The target was a DUF2521 family protein from Metabacillus.

Target sequence: MNEIISLKQKRHQKELKYEKRMLRELSLAEIKTEIDTCFGGFSNIVKKPVIEDGCVDFAIESFLLGAKYSKFGYLGESMNQVNKRCQIEERQIIDEMFDYFLNFGKMNDQNISFDEIYIACEFYVHNWWKQGYLKGEKRYKLRLH

Starting antibody Fv, with the heavy chain (HC) and light chain (LC) each numbered sequentially: VH: QVQLVQSGAEVKKPGSSVKVSCKASGGNFKNFVFSWVRQAPGQGLEWMGWINDFLFRDNYAQKFQGRVIITADESSNTAYMELNSLKSEDTAVYYCAKMNILGLGGGSFTYRNALDIWGQGTMVTVSS VL: DIVLTQTPLSLPVSLGDQASISCRSSQSLLHSNGNTYLHWYLQKPGQSPKLLIYKVSNRFSGVPDRFSGSGSGTDFTLKISRVEAEDLGVYFCSQSQEKYTRTFGAGTKLELK

Predicted structure:
């Protein structure tokens, strides 16, 4: 019992340490630029501080997901094959972000297409997933050479 | 500024495959959604499918499902269309054309934008 | 699939004439976002198609103002106020309203009498 708990706790600590290292490579300025790129067409929505804060959190979560799975890219899988491994997890982030915009953005009052916002969420989440994947893959290459 | 340059004409036998390339220059490749559209001699335009490589999204017209493979390679800024099990009815000019996923004249993301830039076309002739 | 019906299929003209081409859709092309996803392309002889008009009435960059588009719902019109020699070719309407698909009209050949 105690040995099993200790091993699980050590894996968790290693994951947190990795996440902290990866997060050092994120720039808040770059995240804010991408928020404007993806959601600038919905300008009144993006200006709300609660919306911007949510977008930063989704960028972090997406980036860490990409970094988490990047080892499979280093081992020879294509980025598309690696993305398929975490497709459900990435879709969950996209869906949560979309729901966040519906709830806090008052989208029903804006006469805005839900399809367009959902595609923007997909583009935003996948952009940060790819950034995390590329940074994580680079760190694996440097550590294993 | 954006240009799409396609690979050269091909002559193929029935039952074989063809792979046509479409190289983009200018613009931002991750924003491009590439469609493939064909035109049989003396006929109209027929949409075959599209890809956005960045999102790993594609869609095929039902007529071509199972015979067409549309791919892209960001490192070479190139989209590809492969048509398998060729028949004489597949003799046509094959066009690549693109839209931006972020629309013309506005900041909305969609797959519904117009095809603003077209390649020069690739003649594929299928004959025995 | 959404069917687009163009009329006429052939439109003989003299240079300087006004020309009008109709496109009718089997379903509304109006999206809930307020956009109508009907586009017009010109294919000149020996050339690839080129975008003329997007979303009913918006002229693409470099398109002369003698080209105008109008219509709503299911009925659309492309007008050329004074036909020039460079306007000859085949005009296609196209829809992109149906999710993830596209269709084209059969084309209207604008040709000299």
């Amino acid at each position: 019992m105690n040995e099993i708990i200790s091993l699980k706790q050590k894996r968790h600590q290693k994951e947190l340490k990795y996440e902290k290292r990866m997060l050092r490579e994120l720039s808040l300025a770059e995240i804010k630029t991408e928020i404007d790129t993806c959601f600038g067409g919905f300008s009144n929505i993006v200006k709300k501080p609660v919306i911007e804060d949510g977008c930063v959190d989704f960028a972090i979560e997406s980036f860490l997901l990409g970094a988490k799975y990047s080892k499979f890219g280093y081992l020879g899988e294509s980025m598309n094959q690696v993305n398929k491994r975490c497709q459900i997890e990435e879709r969950q982030i996209i869906d949560e972000m979309f729901d966040y915009f519906l709830n806090f953005g008052k989208m029903n009052d804006q006469n805005i297409s839900f399809d367009e916002i959902y595609i923007a969420c997909e583009f935003y989440v996948h952009n940060w997933w790819k950034q995390g994947y590329l940074k994580g893959e680079k760190r694996y290459k440097l550590r294993l050479h | 500024q954006v240009q799409l340059v396609q690979s050269g004409a091909e002559v193929k036998k029935p039952g074989s495959s063809v792979k046509v390339s479409c190289k983009a220059s200018g613009g931002n490749f991750k924003n491009f959604v590439f469609s493939w559209v064909r035109q049989a001699p003396g006929q109209g335009l027929e949409w075959m499918g599209w890809i956005n490589d960045f999102l790993f999204r594609d869609n095929y017209a039902q007529k071509f499902q199972g015979r067409v493979i549309i791919t892209a390679d960001e490192s070479s800024n190139t989209a590809y269309m492969e048509l398998n099990s060729l028949k004489s009815e597949d003799t046509a000019v094959y066009y690549c054309a693109k839209m931006n996923i972020l629309g013309l004249g506005g900041g909305s993301f969609t797959y519904r934008n117009a095809l603003d830039i077209w390649g020069q076309g690739t003649m594929v002739t299928v004959s025995s | 699939d959404i069917v687009l019906t163009q009329t006429p299929l052939s439109l003989p003209v003299s240079l300087g004439d006004q020309a009008s081409i109709s496109c009718r859709s089997s379903q509304s092309l109006l999206h809930s976002n307020g956009n109508t996803y009907l586009h017009w392309y010109l294919q000149k002889p020996g050339q690839s198609p080129k975008l003329l008009i997007y979303k009913v009435s918006n002229r693409f960059s470099g398109v002369p103002d003698r080209f105008s588009g109008s219509g709503s719902g299911t009925d659309f019109t492309l007008k050329i106020s004074r036909v020039e020699a460079e306007d000859l070719g085949v005009y296609f309407c196209s829809q992109s309203q149906e999710k993830y698909t596209r269709t084209f009209g059969a084309g209207t050949k604008l040709e000299l009498k």

Every structure and binding outcome described here was computed, and none was measured.

The first candidate, HC N31K + F56W + L104S, was flagged as probably indistinguishable in binding from the starting design. In CDR-H2, HC W56 lay against target M79, N80, N83 and H126 as the phenylalanine had, and its larger ring also reached K130. HC K31 only grazed the target, and HC position 104 made no lasting contact either way. The loss of a salt bridge between HC E74 and target K130 may have offset any gain. The starting sequence remained the working design.

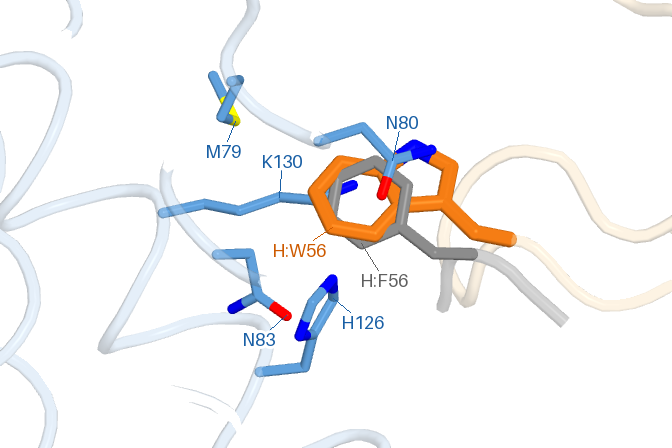
HC F56W beside target M79, N80, N83, H126 and K130, with the old side chain gray, the new one orange and target residues blue. The close-ups each come from a single predicted structure, whose polar contacts are dashed; the text counts only contacts that most of the models share.

It seemed from the prediction that HC I101L + Y111F + LC H31G was inconsequential for binding. In CDR-H3, HC L101 kept target F123 but lost I119, while HC F111 still rested on I119 without the tyrosine hydroxyl. LC G31 gave up only glancing contacts with target S113 and D115. These losses were apparently tolerable, and the working design stood.

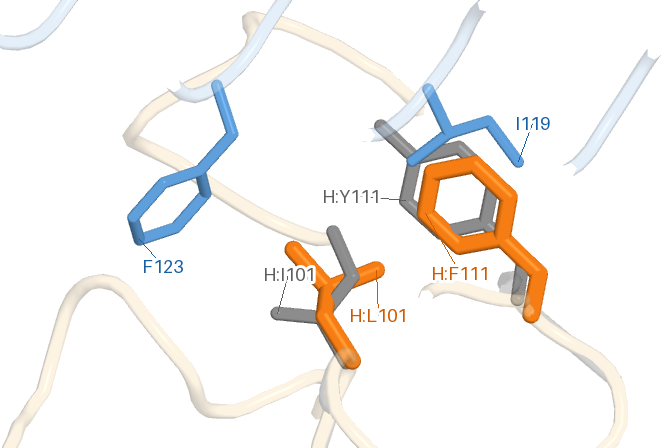
HC I101L + Y111F with target I119 and F123.

After HC F54L + F56M + LC N33S, the binder was predicted to hold on far more loosely than the working design. No reliable pose emerged, so only the old contacts offered clues. HC F54 had lain across target F123, H126, N127 and K130, HC F56 had covered the neighboring patch, and LC N33 had hydrogen-bonded to target E116. Losing two flat rings was a plausible cause, though the LC edit could have contributed.

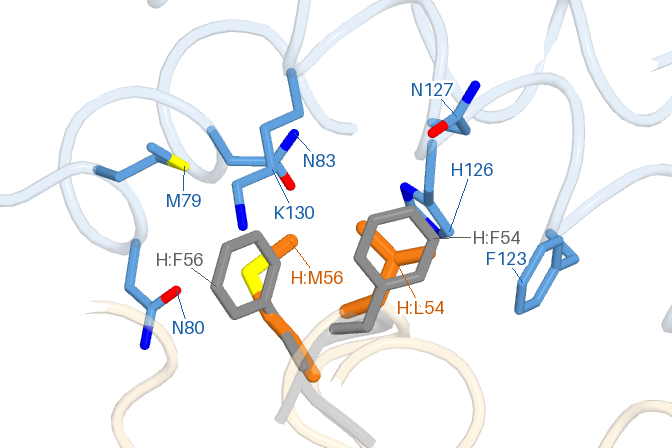
HC F54L + F56M with target M79, N80, N83, F123, H126, N127 and K130.

The computed binding verdict on HC K30R + N31K + F56W was an improvement. In CDR-H1, HC K30 had simply leaned on target F123. The arginine kept that contact and added a salt bridge to E34 and a hydrogen bond to N127, as its long, branched charged group is well suited to do. HC W56 again reached target K130, and HC K31 again made only light contact. The first candidate had shared those two edits without benefit, which pointed toward the arginine, although that candidate had also carried HC L104S. This became the working design.

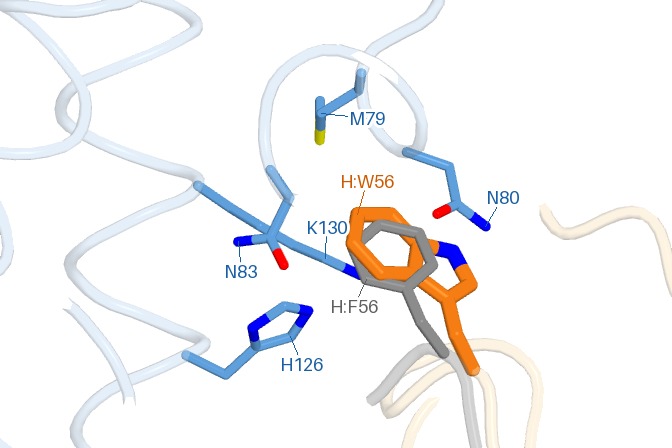
HC F56W with target M79, N80, N83, H126 and K130.

In simulations of the complex, HC L104S + S108G + T110F bound about as favorably as the working design. HC G108 lost the serine's hydrogen bond to target E116, HC S104 brushed that residue, and HC F110 settled on target I119, which the threonine had only skimmed. The pose shifted, with HC F109 leaving target C38, A120 and F123 while HC L102 moved onto F123. CDR-H3 seemed to have traded one set of contacts for another, and the edits were not kept.

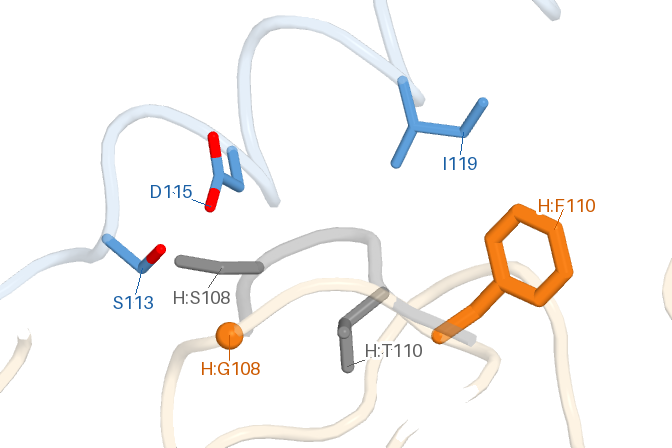
HC S108G + T110F with target S113, D115 and I119, the old binder laid onto the new pose.

HC F54A + L55F + LC Y100Q was flagged as probably much looser than the working design. The complex could not be placed with confidence. Alanine removed the HC F54 ring from the target helix bearing F123 and H126, and HC F55 put extra bulk where leucine had fitted against target E122, F123 and H126. LC Y100 had also hydrogen-bonded to target D115, so any of the three edits might have mattered.

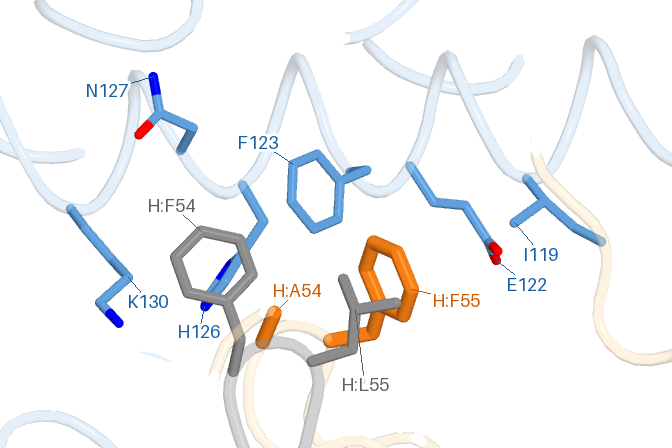
HC F54A + L55F with target I119, E122, F123, H126, N127 and K130.

HC R30S + W56F + Y111F appeared unfavorable to binding in the model. HC S30 was too short to keep the arginine's links to target E34 and N127, and scarcely reached F123. HC F56 lost target M79 and K130, and HC F54 also came away from K130. HC F111 stayed on target I119, as it had in an earlier neutral candidate, making the other two edits the likelier causes. The working design was unchanged.

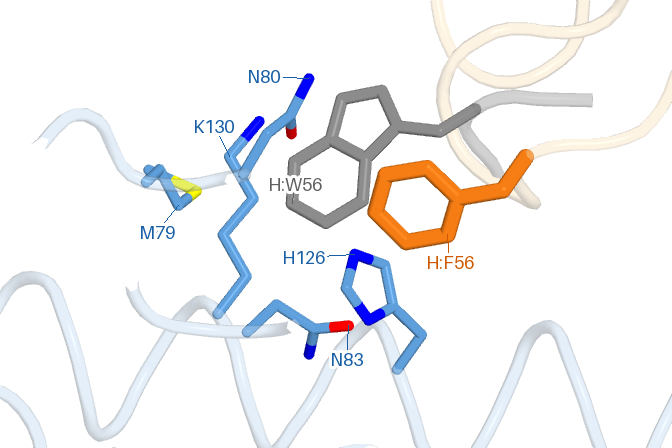
HC W56F with target M79, N80, N83, H126 and K130.

After HC R30M + G107R + R112Y, the modelled grip was far weaker than the working design's. No trustworthy pose was found. Two salt bridges had been removed at once, HC R30 to target E34 and HC R112 to target D115, and neither replacement carried a charge. A bulky arginine at HC 107, where glycine had passed close to target G41, may also have been hard to accommodate.

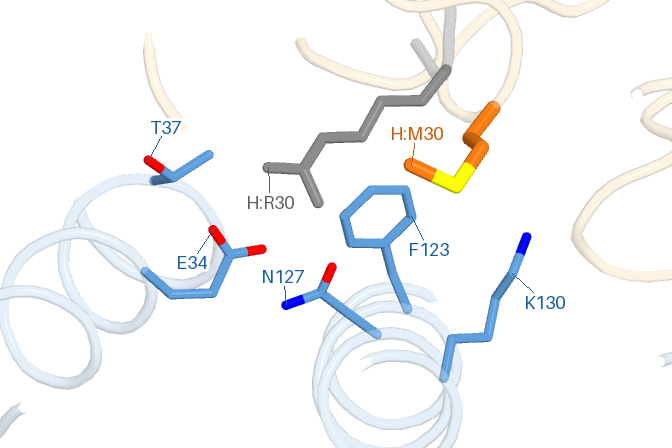
HC R30M with target E34, T37, F123, N127 and K130.

For HC N28D + T110F + Y111D, the predicted verdict was better binding. HC F110 took up a place on target I119, HC D111 lost the tyrosine's contact there, and HC D28 just reached target T37. The pose shifted, letting HC K31 hydrogen-bond to the backbone of target T37 and lean on F123, while HC L102 came onto I119. Some packing by HC L55, S108 and F109 was lost. HC T110F had already appeared in a neutral candidate, so the gain may have come from the rearrangement as a whole. All three edits entered the working design.

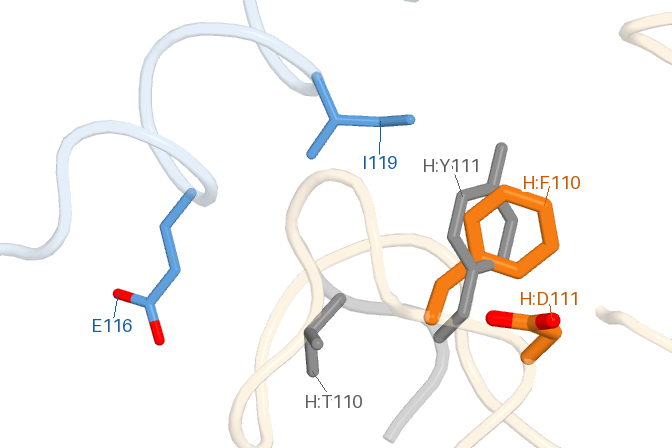
HC T110F + Y111D with target E116 and I119.

In simulations, HC F54Q + R57K + I101V bound far less favorably than the working design. HC Q54 made hydrogen bonds to target K130 and the backbone of F123, but no longer packed against H126, N127 or K130. HC K57 preserved the salt bridge to target E122, and the shorter HC V101 kept F123 but lost I119. The new polar bonds apparently did not make up for the lost packing.

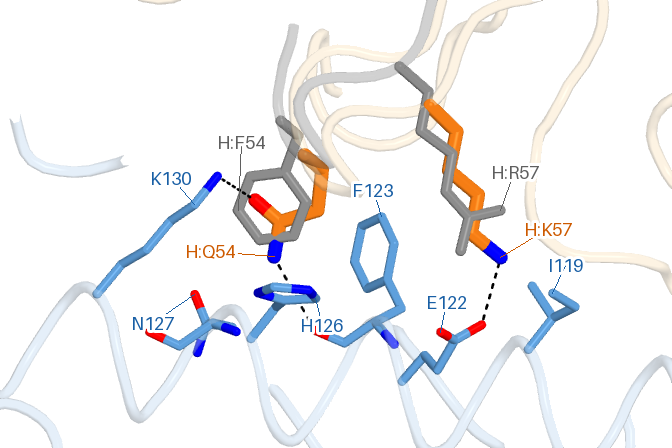
HC F54Q + R57K with target I119, E122, F123, H126, N127 and K130.

HC W56F + L102G + G107S was flagged as likely to bind much more loosely. HC L102 had by then been nestled against target I119, A120 and F123, and glycine left that nonpolar patch with little cover. HC F56 lost target K130, while HC S107 remained as peripheral as the glycine it replaced. The missing leucine was the most conspicuous loss, though it was not tested alone.

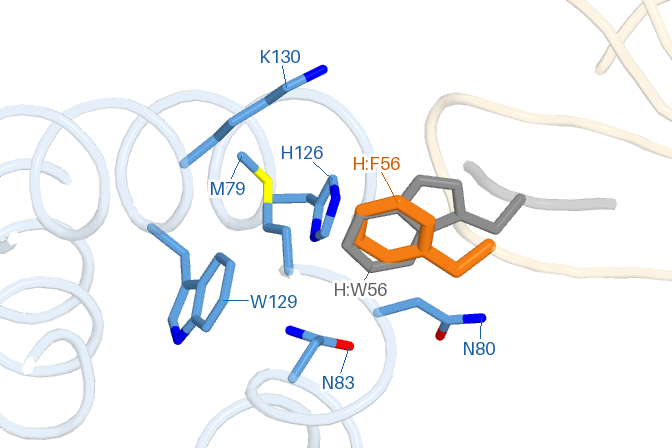
HC W56F with target M79, N80, N83, H126, W129 and K130.

HC R30K + W56F + I101L seemed, by prediction, strongly unfavorable to binding. There was no dependable pose to inspect. Each edit was conservative, but in earlier models HC K30 had lacked the links to target E34 and N127, HC F56 had fallen short of K130, and HC L101 had missed I119. Those small deficits may have added up, though all three residues had been tolerated together before the other changes to the working design.

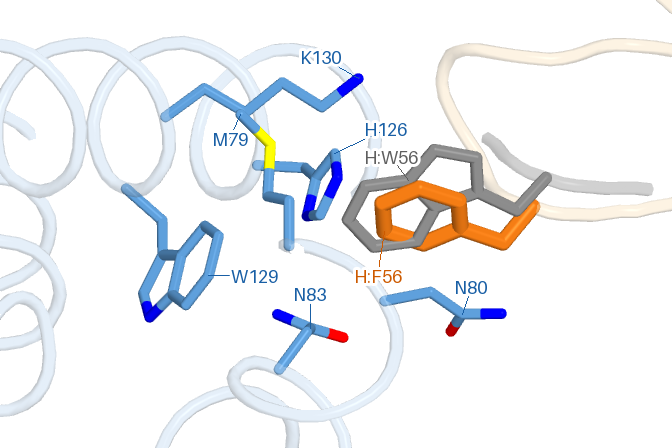
HC W56F with target M79, N80, N83, H126, W129 and K130.

After HC F54Q + W56T + G105R, the binder was expected to hold the target much less tightly. Its placement was too uncertain to read contacts from. Both CDR-H2 rings flanking target H126 had become smaller polar side chains, which probably stripped away much of the packing. HC G105 had only brushed target E116, and what arginine did there was unknown.

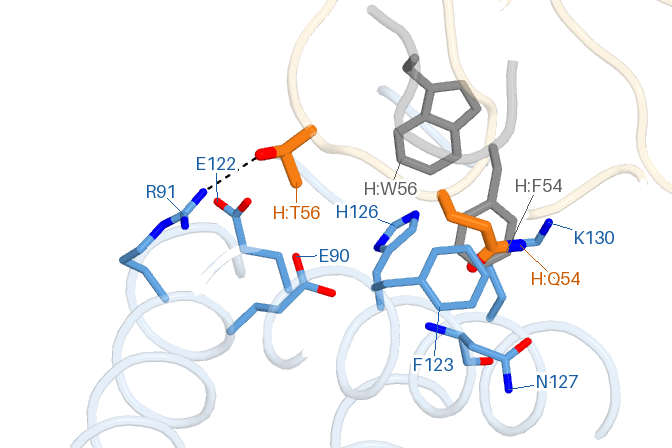
HC F54Q + W56T with target E90, R91, E122, F123, H126, N127 and K130.

The modelled verdict on HC F54S + F109E + F110W was much worse binding. HC S54 retained the backbone hydrogen bonds to target H126 and K130 but packed only against F123, suggesting that the backbone alone could not do this position's job. HC E109 largely withdrew from target D115, where the phenylalanine had rested, perhaps because the two acids repelled each other. HC W110 stayed on target I119.

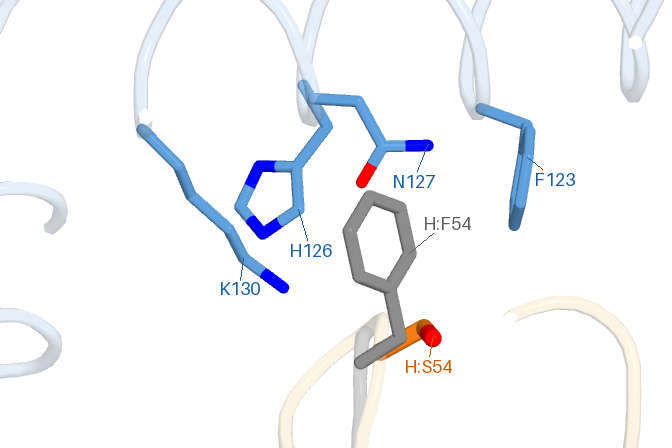
HC F54S with target F123, H126, N127 and K130.

In the simulated complex, HC F54Y + R57K + I101V bound far less favorably than the working design. HC Y54 kept most of the ring's contacts and gained a hydrogen bond to target N127, but lost its packing on H126. HC K57 still paired with target E122, and HC V101 this time held I119 and lost F123. The last two edits had also accompanied HC F54Q, so they could have driven both declines, and the tyrosine could not be judged separately.

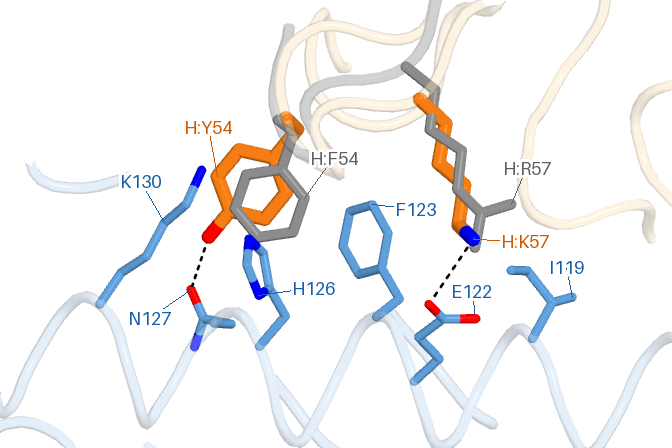
HC F54Y + R57K with target I119, E122, F123, H126, N127 and K130.

HC M99S + LC S96T + LC R102Y was flagged as probably tighter than the working design. None of these CDR-H3 and CDR-L3 positions made steady contact with the target before or after. The pose shifted, however, restoring the salt bridge from HC R112 to target D115 as HC F109 left that residue. The edits may have acted indirectly by changing how the loops sat, but the contacts did not show how. They were carried into the working design.

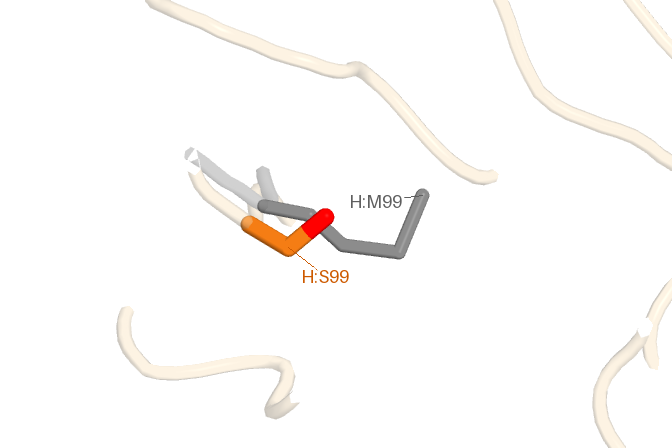
HC M99S, with no target residue close enough to be drawn.

HC W56A + I101F + LC Y37H looked, in the prediction, very unfavorable to binding. HC A56 lost the tryptophan's entire footprint on target M79, N80, N83, H126 and K130. HC F101 kept target I119 but not F123, and LC position 37 was out of steady contact in both forms. In the shifted pose, HC F54 also left target K130, and HC K31 lost its hydrogen bond to T37. The vacated tryptophan site was the likeliest cause, and the working design was retained.

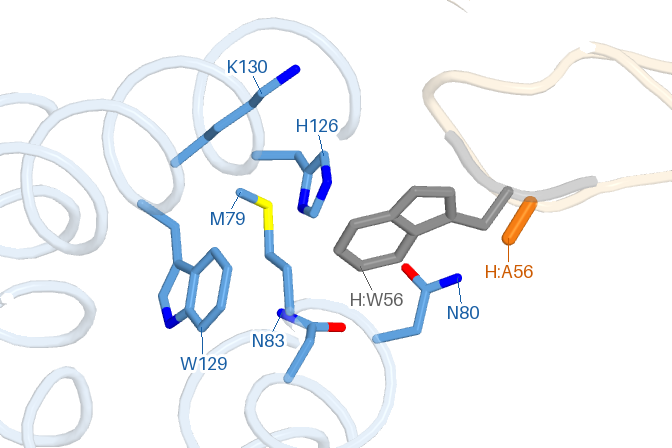
HC W56A with target M79, N80, N83, H126, W129 and K130.

The best design overall therefore carried HC N28D + K30R + N31K + F56W + M99S + T110F + Y111D and LC S96T + R102Y. It was predicted to bind far better than the start, with a confidently modelled interface.

Final design: VH: QVQLVQSGAEVKKPGSSVKVSCKASGGDFRKFVFSWVRQAPGQGLEWMGWINDFLWRDNYAQKFQGRVIITADESSNTAYMELNSLKSEDTAVYYCAKSNILGLGGGSFFDRNALDIWGQGTMVTVSS VL: DIVLTQTPLSLPVSLGDQASISCRSSQSLLHSNGNTYLHWYLQKPGQSPKLLIYKVSNRFSGVPDRFSGSGSGTDFTLKISRVEAEDLGVYFCSQTQEKYTYTFGAGTKLELK

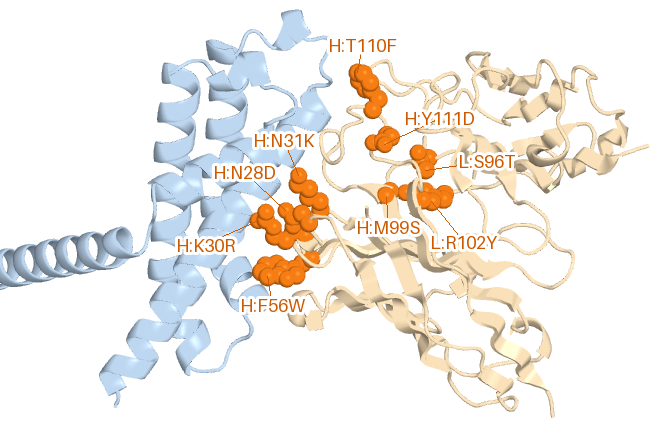
The whole final complex, with the target pale blue, the binder pale orange and side chains that differ from the start shown as orange spheres.

Taken together, the predictions favored a binder that covered the target's helical face from I119 to K130 with large rings and aliphatic side chains. Phenylalanine at HC 54 spanned target F123, H126, N127 and K130, leucine at HC 55 backed it up on H126, and tryptophan at HC 56 extended the cover to M79, N80 and N83. Isoleucine at HC 101 and leucine at HC 102 suited the nonpolar patch of target I119, A120 and F123.

Around that core, the models favored arginines facing the target's acids: HC R30 to E34, HC R57 to E122 despite the nearby target R91, and HC R112 to D115. HC K31 added a hydrogen bond to the backbone of target T37, and LC N33 added one to D115.

The changes to avoid were shrinking the CDR-H2 rings or making them polar, trimming HC I101 or L102, and replacing those arginines. Every candidate that altered HC F54 fared far worse in the predictions, although edits always came in groups, so no single residue was shown to be indispensable. Positions away from the target were also worth varying, since they could apparently change how the contacting loops sat.